# Shaping a minibinder against a phage repressor

This site posed a familiar chemical problem: it mixed greasy side chains with charged and polar groups. Burying nonpolar surface is favorable, but a polar group stripped of water needs a new partner, and a binder must meet both demands with one fold.

The target was a phage repressor protein from Vibrionaceae, possibly just one domain of it, and the binder was a 74-residue minibinder. Plausible as they may seem, all structures and binding effects here were computed, not measured.

Target sequence: MRNIGFRIKNKRKLRGLTQELLAKKVGVTKAAVSRWETGKNTVASDKLSLLADILEVNADWLLTGDLFASQSEADSAVFWAPLCNEVCASAGNGEINCDYTDRELIPIPQRFIRYQNNRETIFCVLVKGDSMSPVLLDGSIIAVNSIVNDIRDGRMYLIKQGDLLRVKVLQRLPNKILLQSYNVKFKDEIYEDKDTDIQILGEVFWFSSLVPI

Starting binder: MKKKLKWIEIPLGVDFSEEESEELVEEAKEAIRKALIELGYEDEIEEVLEKVRERREELKKYGPLSGLAARLVF

Backbone model:
């Protein structure tokens, strides 16, 4: 169960702050920050507002963890999905189990979530490489819903093949699966259903594109 | 000296059935402009907005996409 200490640590790291530097900015000791982050001390109410300002978050969100606390009046409310940088499919039911450690949360505009059947199975992954360029660029983040794992021809899927996580466009053929890349430099791959250990982790329904300035 | 803006992050939906209205596009542009002003990047506003537009145009051939929001990366 995530708590305020976890949210403080996550946002501190996102801002590139050490515990010592955050402590200096808030006006407390490094030990106090450490105890906040491990849940050993509560954050005093007079420090909460300043802490939220320094971490550039809404104070109510910091305190409660409510996904919509700062956006309750806007149509642009966001859903916060976990970023699973090291994804292990350890459950036999195809669920994605990330480490219990700190996970960065990715803001996805609610309009992209409202059409998803089950929000608890949504997670994000960082894309590495260029096989899906120009649609997915290196460093893009994709959102996947793990409950959606049946193949709809021509859609993008996150898959696990052996120990590799891959993003491909899938097509179902008789007793075969076709894996395609948007980047034409990458060849199509065809696997027999009986000869492959491909696990479909979910359909990609949203992504964020990094564009250099 | 302010941090150099290196990247923008554009959230896009895949296979989204809703069409963007002119009103939603203008609201998104204004939200981006406002955020850049608050962060001290007024001079970069038009470049950021053009990059968002260009990226959306590039991706249109791969299916319906929606959203003009951007997240700034330094």
């Amino acid at each position: 169960m995530r708590n305020i200490g976890f949210r403080i640590k996550n946002k501190r790291k996102l801002r590139g702050l050490t515990q010592e530097l955050l402590a200096k900015k808030v006006g407390v000791t490094k030990a106090a920050v450490s105890r906040w982050e491990t849940g050993k001390n509560t954050v005093a109410s007079d420090k909460l507002s300043l802490l939220a300002d320094i971490l550039e978050v809404n104070a109510d969100w910091l305190l409660t963890g409510d996904l919509f606390a700062s956006q309750s009046e806007a149509d642009s409310a966001v859903f916060w999905a976990p970023l699973c940088n090291e994804v292990c499919a350890s459950a036999g039911n195809g669920e994605i189990n990330c480490d219990y450690t700190d996970r960065e949360l990715i803001p996805i505009p609610q309009r992209f979530i409202r059409y998803q059947n089950n929000r608890e199975t949504i997670f994000c992954v960082l894309v590495k490489g260029d096989s899906m360029s120009p649609v997915l660029l290196d460093g893009s983040i994709i959102a996947v819903n793990s409950i959606v794992n049946d193949i709809r021809d021509g859609r993008m899927y996150l898959i696990k093949q052996g120990d590799l996580l891959r993003v491909k466009v899938l097509q179902r053929l008789p007793n075969k699966i076709l894996l395609q890349s948007y980047n034409v430099k990458f060849k199509d791959e065809i696997y027999e259903d009986k000869d492959t250990d491909i696990q479909i982790l979910g359909e990609v329904f949203w992504f964020s594109s990094l564009v250099p300035i | 000296m302010k941090k150099k803006l290196k990247w923008i992050e554009i959230p896009l939906g895949v296979d989204f059935s809703e069409e963007e209205s002119e009103e939603l596009v203008e609201e998104a542009k204004e939200a981006i402009r406002k955020a850049l002003i608050e962060l001290g990047y007024e001079d970069e506003i038009e470049e950021v907005l053009e990059k968002v537009r260009e990226r959306r145009e590039e991706l249109k051939k791969y299916g319906p996409l929606s959203g003009l929001a951007a997240r700034l990366v330094f």

Each round made one or more swaps in the parent, meaning the best binder so far.

## 1. R71->L

Binder R71 lay in the second strand, with no assignable contacts because the starting design had no reliable pose. For the R71->L variant, predicted affinity held steady. Trading a positive charge for a hydrocarbon left the placement uncertain, and the parent stayed.

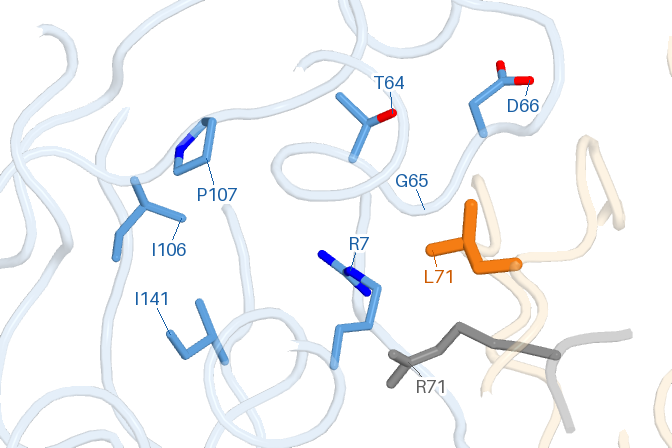
R71->L with target R7, D66, I106 and P107, showing the old side chain in gray, the new in orange and target residues in blue. Each close-up shows one of several predicted models, with close polar atoms joined by dashes; a bond that most other predictions lack is treated as absent in the text.

## 2. R71->Q

The same arginine, still without a known partner, became a neutral, polar glutamine. As a result of R71->Q, predicted affinity was neither gained nor lost, and the parent remained. Again no dependable pose emerged, suggesting that this charge was not the main obstacle.

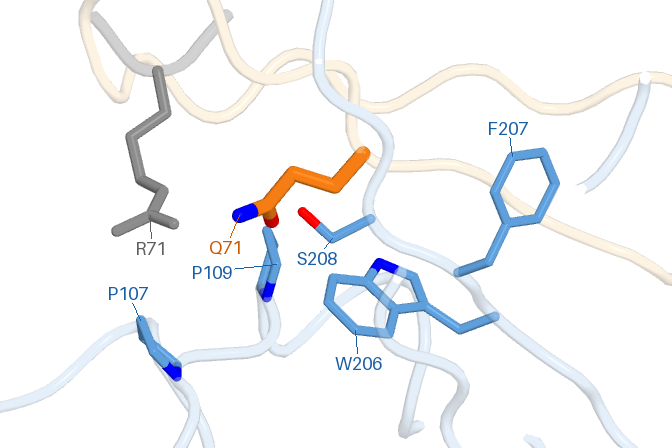
R71->Q with target P107, P109, W206 and F207.

## 3. P11->D

Binder P11 sat in the first strand, its contacts likewise unknown. The P11->D variant was predicted to bind better and became the parent. A credible pose appeared, with D11 lying against target F112 and W206 and hydrogen bonding to S208.

Proline lacks a backbone NH and fits poorly within a strand, so its removal may have helped the binder pair with the target's strand. Aspartate's own hydrogen bond could also have contributed.

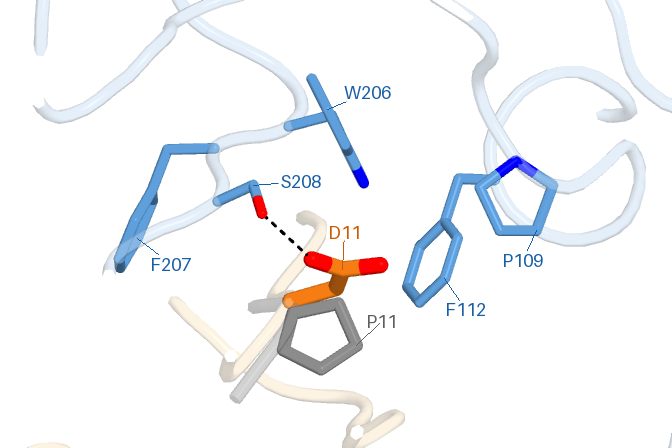
P11->D with target F112, W206, F207 and S208.

## 4. D15->W, E27->L and K34->V

Binder D15, in a loop, formed salt bridges with target R152 and R155, while E27 and K34 in the first helix had no lasting target contacts. Predicted binding after these swaps was much weaker, and they were dropped.

The pose became unreliable. Tryptophan could not replace a carboxylate between two arginines, a plausible cost, but the effects of the three swaps could not be separated.

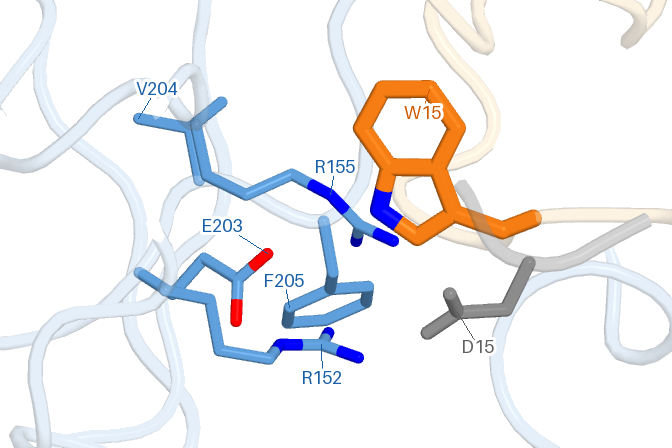
D15->W with target R152, R155, E203 and F205.

## 5. L5->I

Binder L5, in the loop before the first strand, rested against target I213. For the L5->I variant, modelled affinity declined, so leucine stayed. No trustworthy pose remained. Isoleucine is just as greasy but branches nearer the backbone, which suggested that shape mattered here.

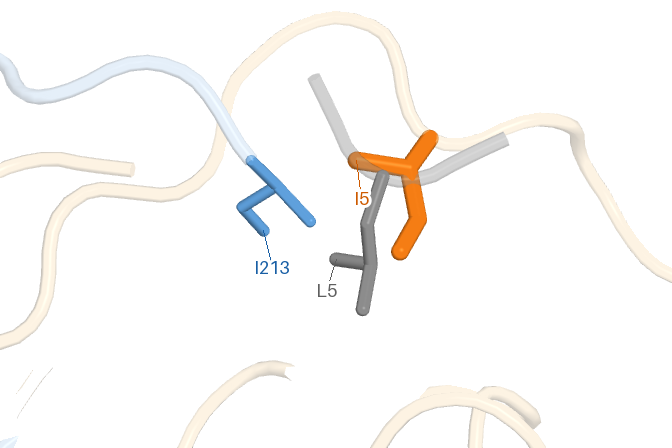
L5->I with target I213.

## 6. E9->L

Binder E9, in the first strand, hydrogen bonded to target S208 and packed against L210. As a result of E9->L, computed affinity was essentially unchanged, and the parent was kept.

Leucine preserved the packing but lost the hydrogen bond. Elsewhere, binder E27 gained a salt bridge with target R111, and binder D15 approached the like-charged target E203. Either the hydrogen bond was worth little or these changes offset one another.

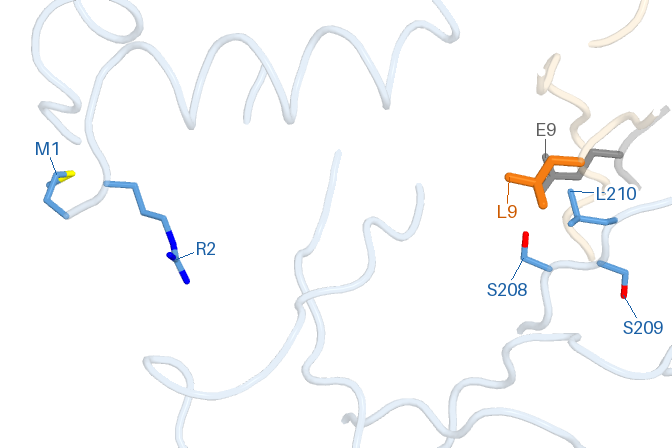
E9->L with target S208, S209 and L210.

## 7. L5->F, E27->L and A69->D

In the parent, L5 touched target I213, E27 had no steady partner, and A69 in the second strand lay against target F112. This variant was predicted to bind far worse and was discarded.

It had no convincing pose. Phenylalanine may have fitted poorly at the already sensitive position 5, and aspartate generally suits strands badly, but no single swap could be blamed.

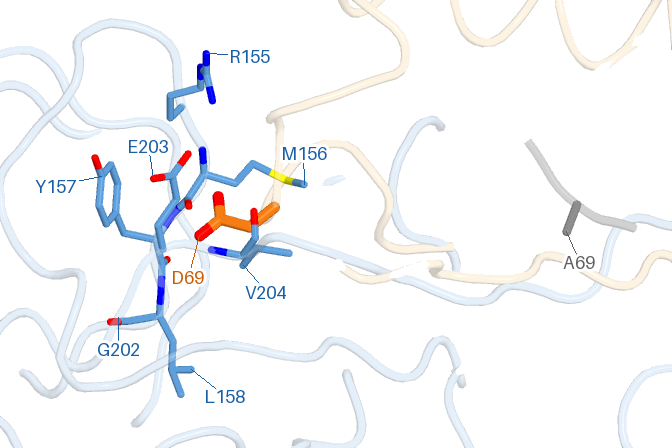
A69->D overlaid on the parent's pose, with target R155, M156, Y157 and E203.

## 8. Y62->V

Binder Y62, in the second helix, covered target P134, V135 and Y182. Predicted binding after Y62->V was weaker, so tyrosine was retained.

Valine reached the same residues, but the pose shifted. Binder S66 gained a backbone hydrogen bond to target R155, while binder L5 lost target I213. A broad aromatic ring probably filled this patch better than a short, branched side chain.

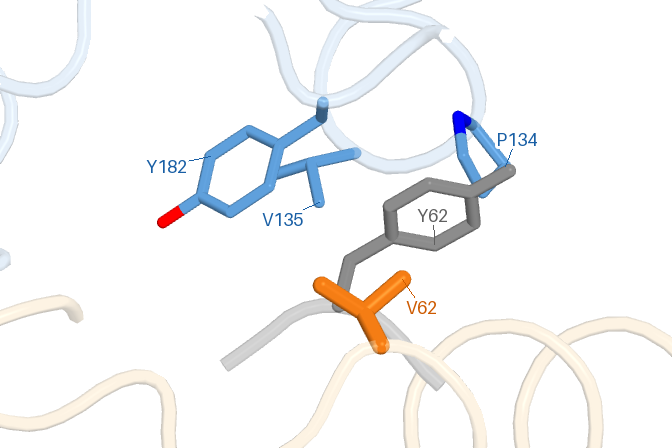
Y62->V with target P134, V135 and Y182.

## 9. A31->I

Binder A31, in the first helix, made no persistent target contact. For the A31->I variant, expected affinity held steady, and the parent stood.

Isoleucine found no partner either, so its extra nonpolar surface apparently went unused. Elsewhere, binder E47 lost its contact with target I213, and binder D15 moved near target E203.

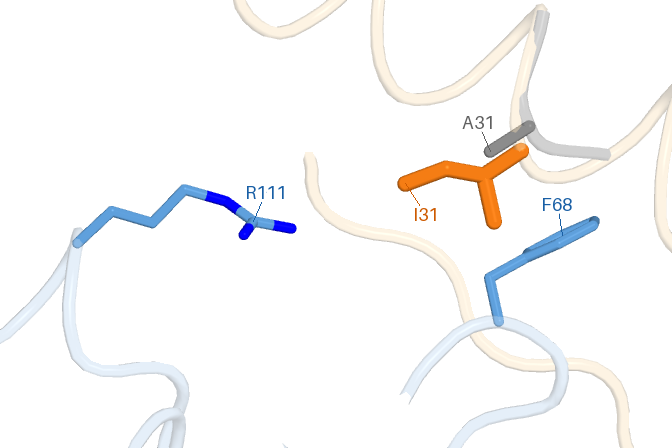
A31->I with target F68 and R111.

## 10. L5->S, E27->F and V73->H

Binder L5 packed against target I213, E27 lacked a regular partner, and V73 in the second strand only grazed target L210. As a result of these swaps, much predicted affinity was lost, and none was kept.

The binder could no longer be placed with confidence. Serine offered little nonpolar surface for I213, consistent with a preference for leucine, although either other swap might have done the damage.

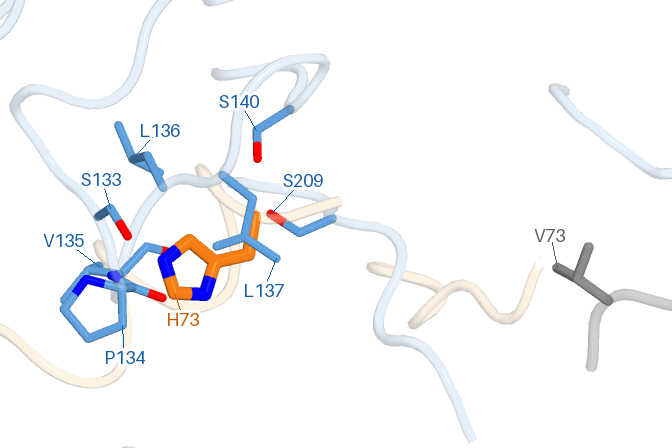
V73->H overlaid on the parent's pose, with target P134, V135, L136 and S209.

## 11. I8->F

Binder I8, in the first strand, shared a backbone hydrogen bond with target V211 and packed against I213. The I8->F variant was predicted to bind worse, leaving the parent in place.

Its pose was uncertain. Phenylalanine has the same backbone groups, so the likelier problem was a bulky ring disturbing the fit between strands.

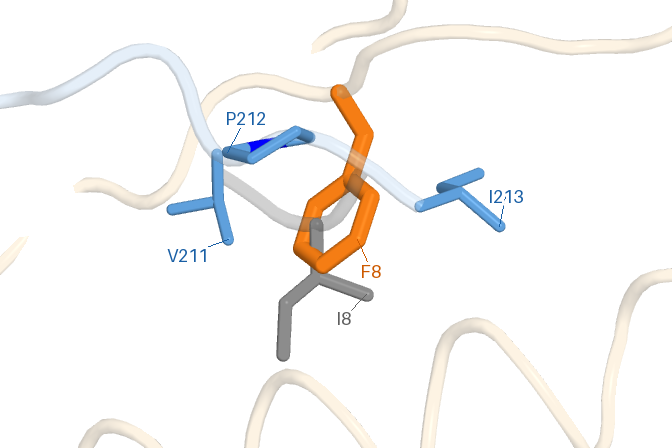
I8->F with target V211, P212 and I213.

## 12. L65->N

Binder L65, in the loop before the second strand, contacted target M156 and F207. Modelled binding after L65->N was about the same, and the swap was not adopted.

Asparagine made no steady contact, while binder R55 gained a hydrogen bond to target S209. The leucine's packing seemed dispensable, or at least replaceable.

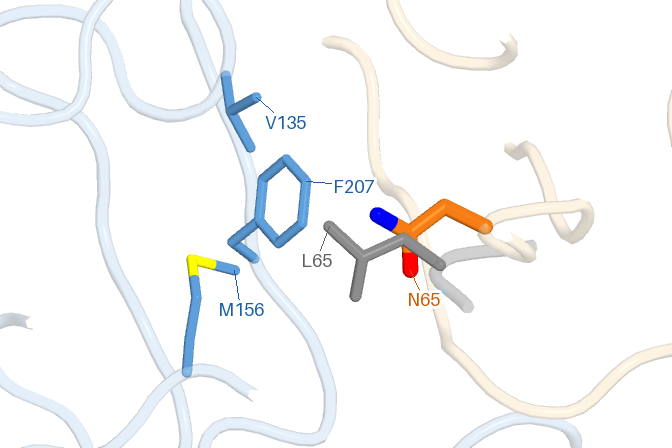
L65->N with target V135, M156 and F207.

## 13. W7->Q, E9->N and L65->A

Binder W7, in the first strand, spanned target L210, V211 and P212. Binder E9 met target S208 and L210, and binder L65 met target M156 and F207. For this variant, predicted affinity declined sharply, and the parent was retained.

No reliable pose survived. Positions 9 and 65 had each tolerated a different swap, making the loss of tryptophan's broad ring the leading suspect, though it was never tested alone.

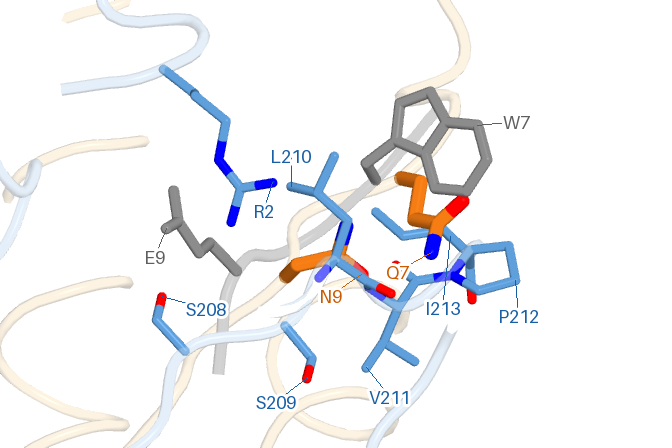
E9->N and W7->Q with target S208, L210, V211 and P212.

## 14. L12->A

Binder L12, in the first strand, both packed against target F207 and shared a backbone hydrogen bond with it. As a result of L12->A, predicted affinity rose greatly, and this variant became the parent.

Alanine kept both interactions. Binder L59 now also reached target F207, and binder I8 packed against target V211, although binder D15 came near the like charge of target E203. The smaller side chain probably relieved crowding and let its neighbors settle closer.

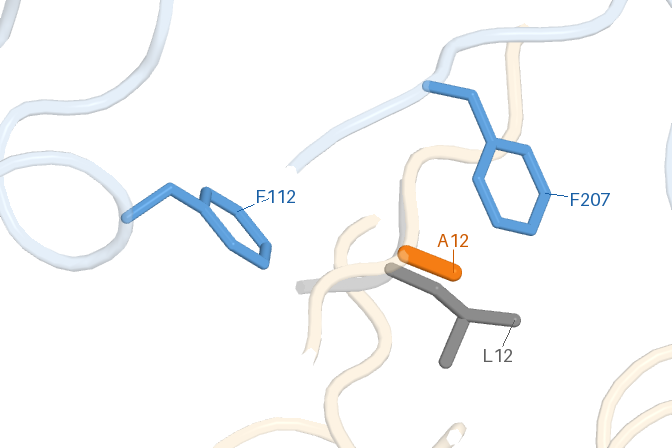
L12->A with target F112 and F207.

## 15. K51->F

Binder K51, in the second helix, lay against target I213. The K51->F variant was predicted to bind worse and was set aside.

Phenylalanine touched both target V211 and I213, while binder E47 lost target I213 and binder D15 moved away from target E203. These contacts did not clearly explain the decline. A flexible lysine may simply have suited the target's chain end better than a rigid ring.

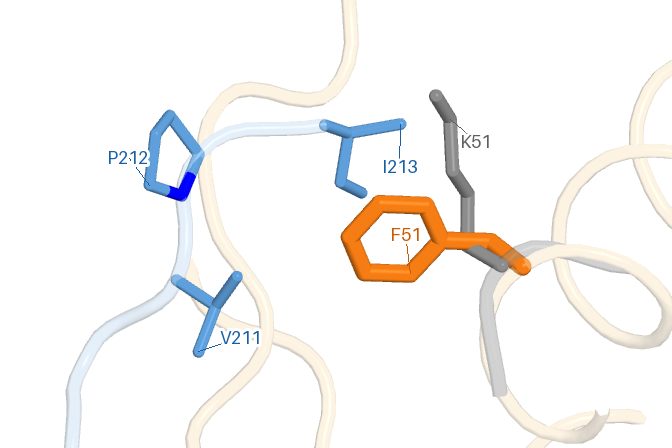
K51->F with target V211, P212 and I213.

## 16. P64->L, L68->M and A69->E

Binder P64, in a loop, rested on target R155. In the second strand, L68 had no stable target contact and A69 touched target F112. Predicted binding after these swaps was stronger, and all three were carried forward.

L64 packed against target V135, and M68 just brushed F112. E69 lay along target P109, R111 and F112 and formed a salt bridge with R111. Meanwhile, binder L65 lost target F207 and binder V73 lost target L210.

Glutamate's reach, greater than that of the aspartate in round 7, plausibly allowed both packing and charge pairing. Neither acid was tested alone, however, and the gain belonged to the three swaps together.

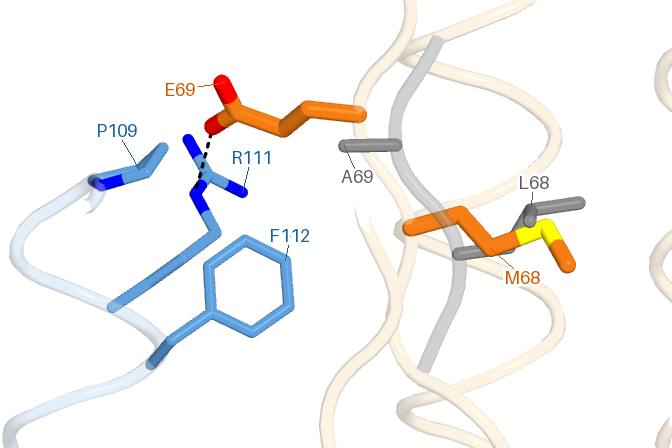
A69->E and L68->M with target P109, R111 and F112.

## What the predictions favored

The best design came from round 16 and carried P11->D, L12->A, P64->L, L68->M and A69->E. It had a confidently modelled interface and was predicted to bind far better than the start.

Final binder: MKKKLKWIEIDAGVDFSEEESEELVEEAKEAIRKALIELGYEDEIEEVLEKVRERREELKKYGLLSGMEARLVF

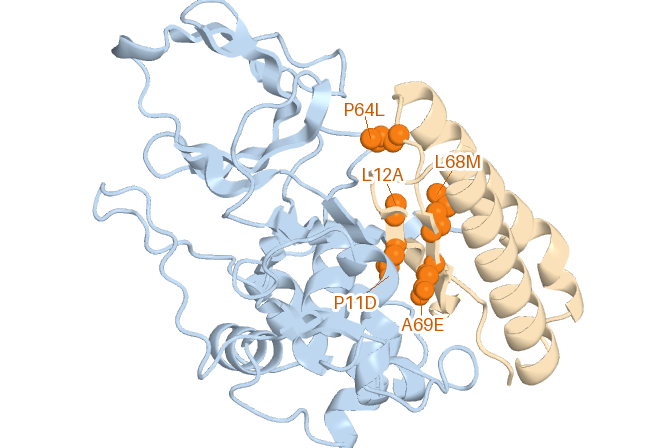
The final complex, with the target in pale blue, the binder in pale orange and side chains that differ from the start as orange spheres.

The predictions favored a binder strand paired with the target's last strand. Binder K6, I8, I10, A12 and V14 made backbone hydrogen bonds to target I213, V211, S209, F207 and F205, respectively. Along this stretch, the models preferred aspartate over proline at 11 and a small side chain at 12.

Nonpolar packing appeared to depend on shape. Leucine at binder position 5 and isoleucine at 8 suited target I213, and tyrosine at 62 suited target P134, V135 and Y182. Tryptophan at 7, across target L210 to P212, also looked valuable, on less direct evidence.

Around this core, the final model paired opposite charges: binder D15 with target R152 and R155, binder E27 and E69 with target R111, and binder K3 with target D53. None of these pairs was tested in isolation, and D15 remained near the like-charged target E203.

Binder positions 9, 31 and 65 tolerated the single swaps tried. The predictions argued against aromatic rings at 8 and 51, isoleucine at 5 and valine at 62, and they favored leaving room beside target F207 over filling it with leucine at 12.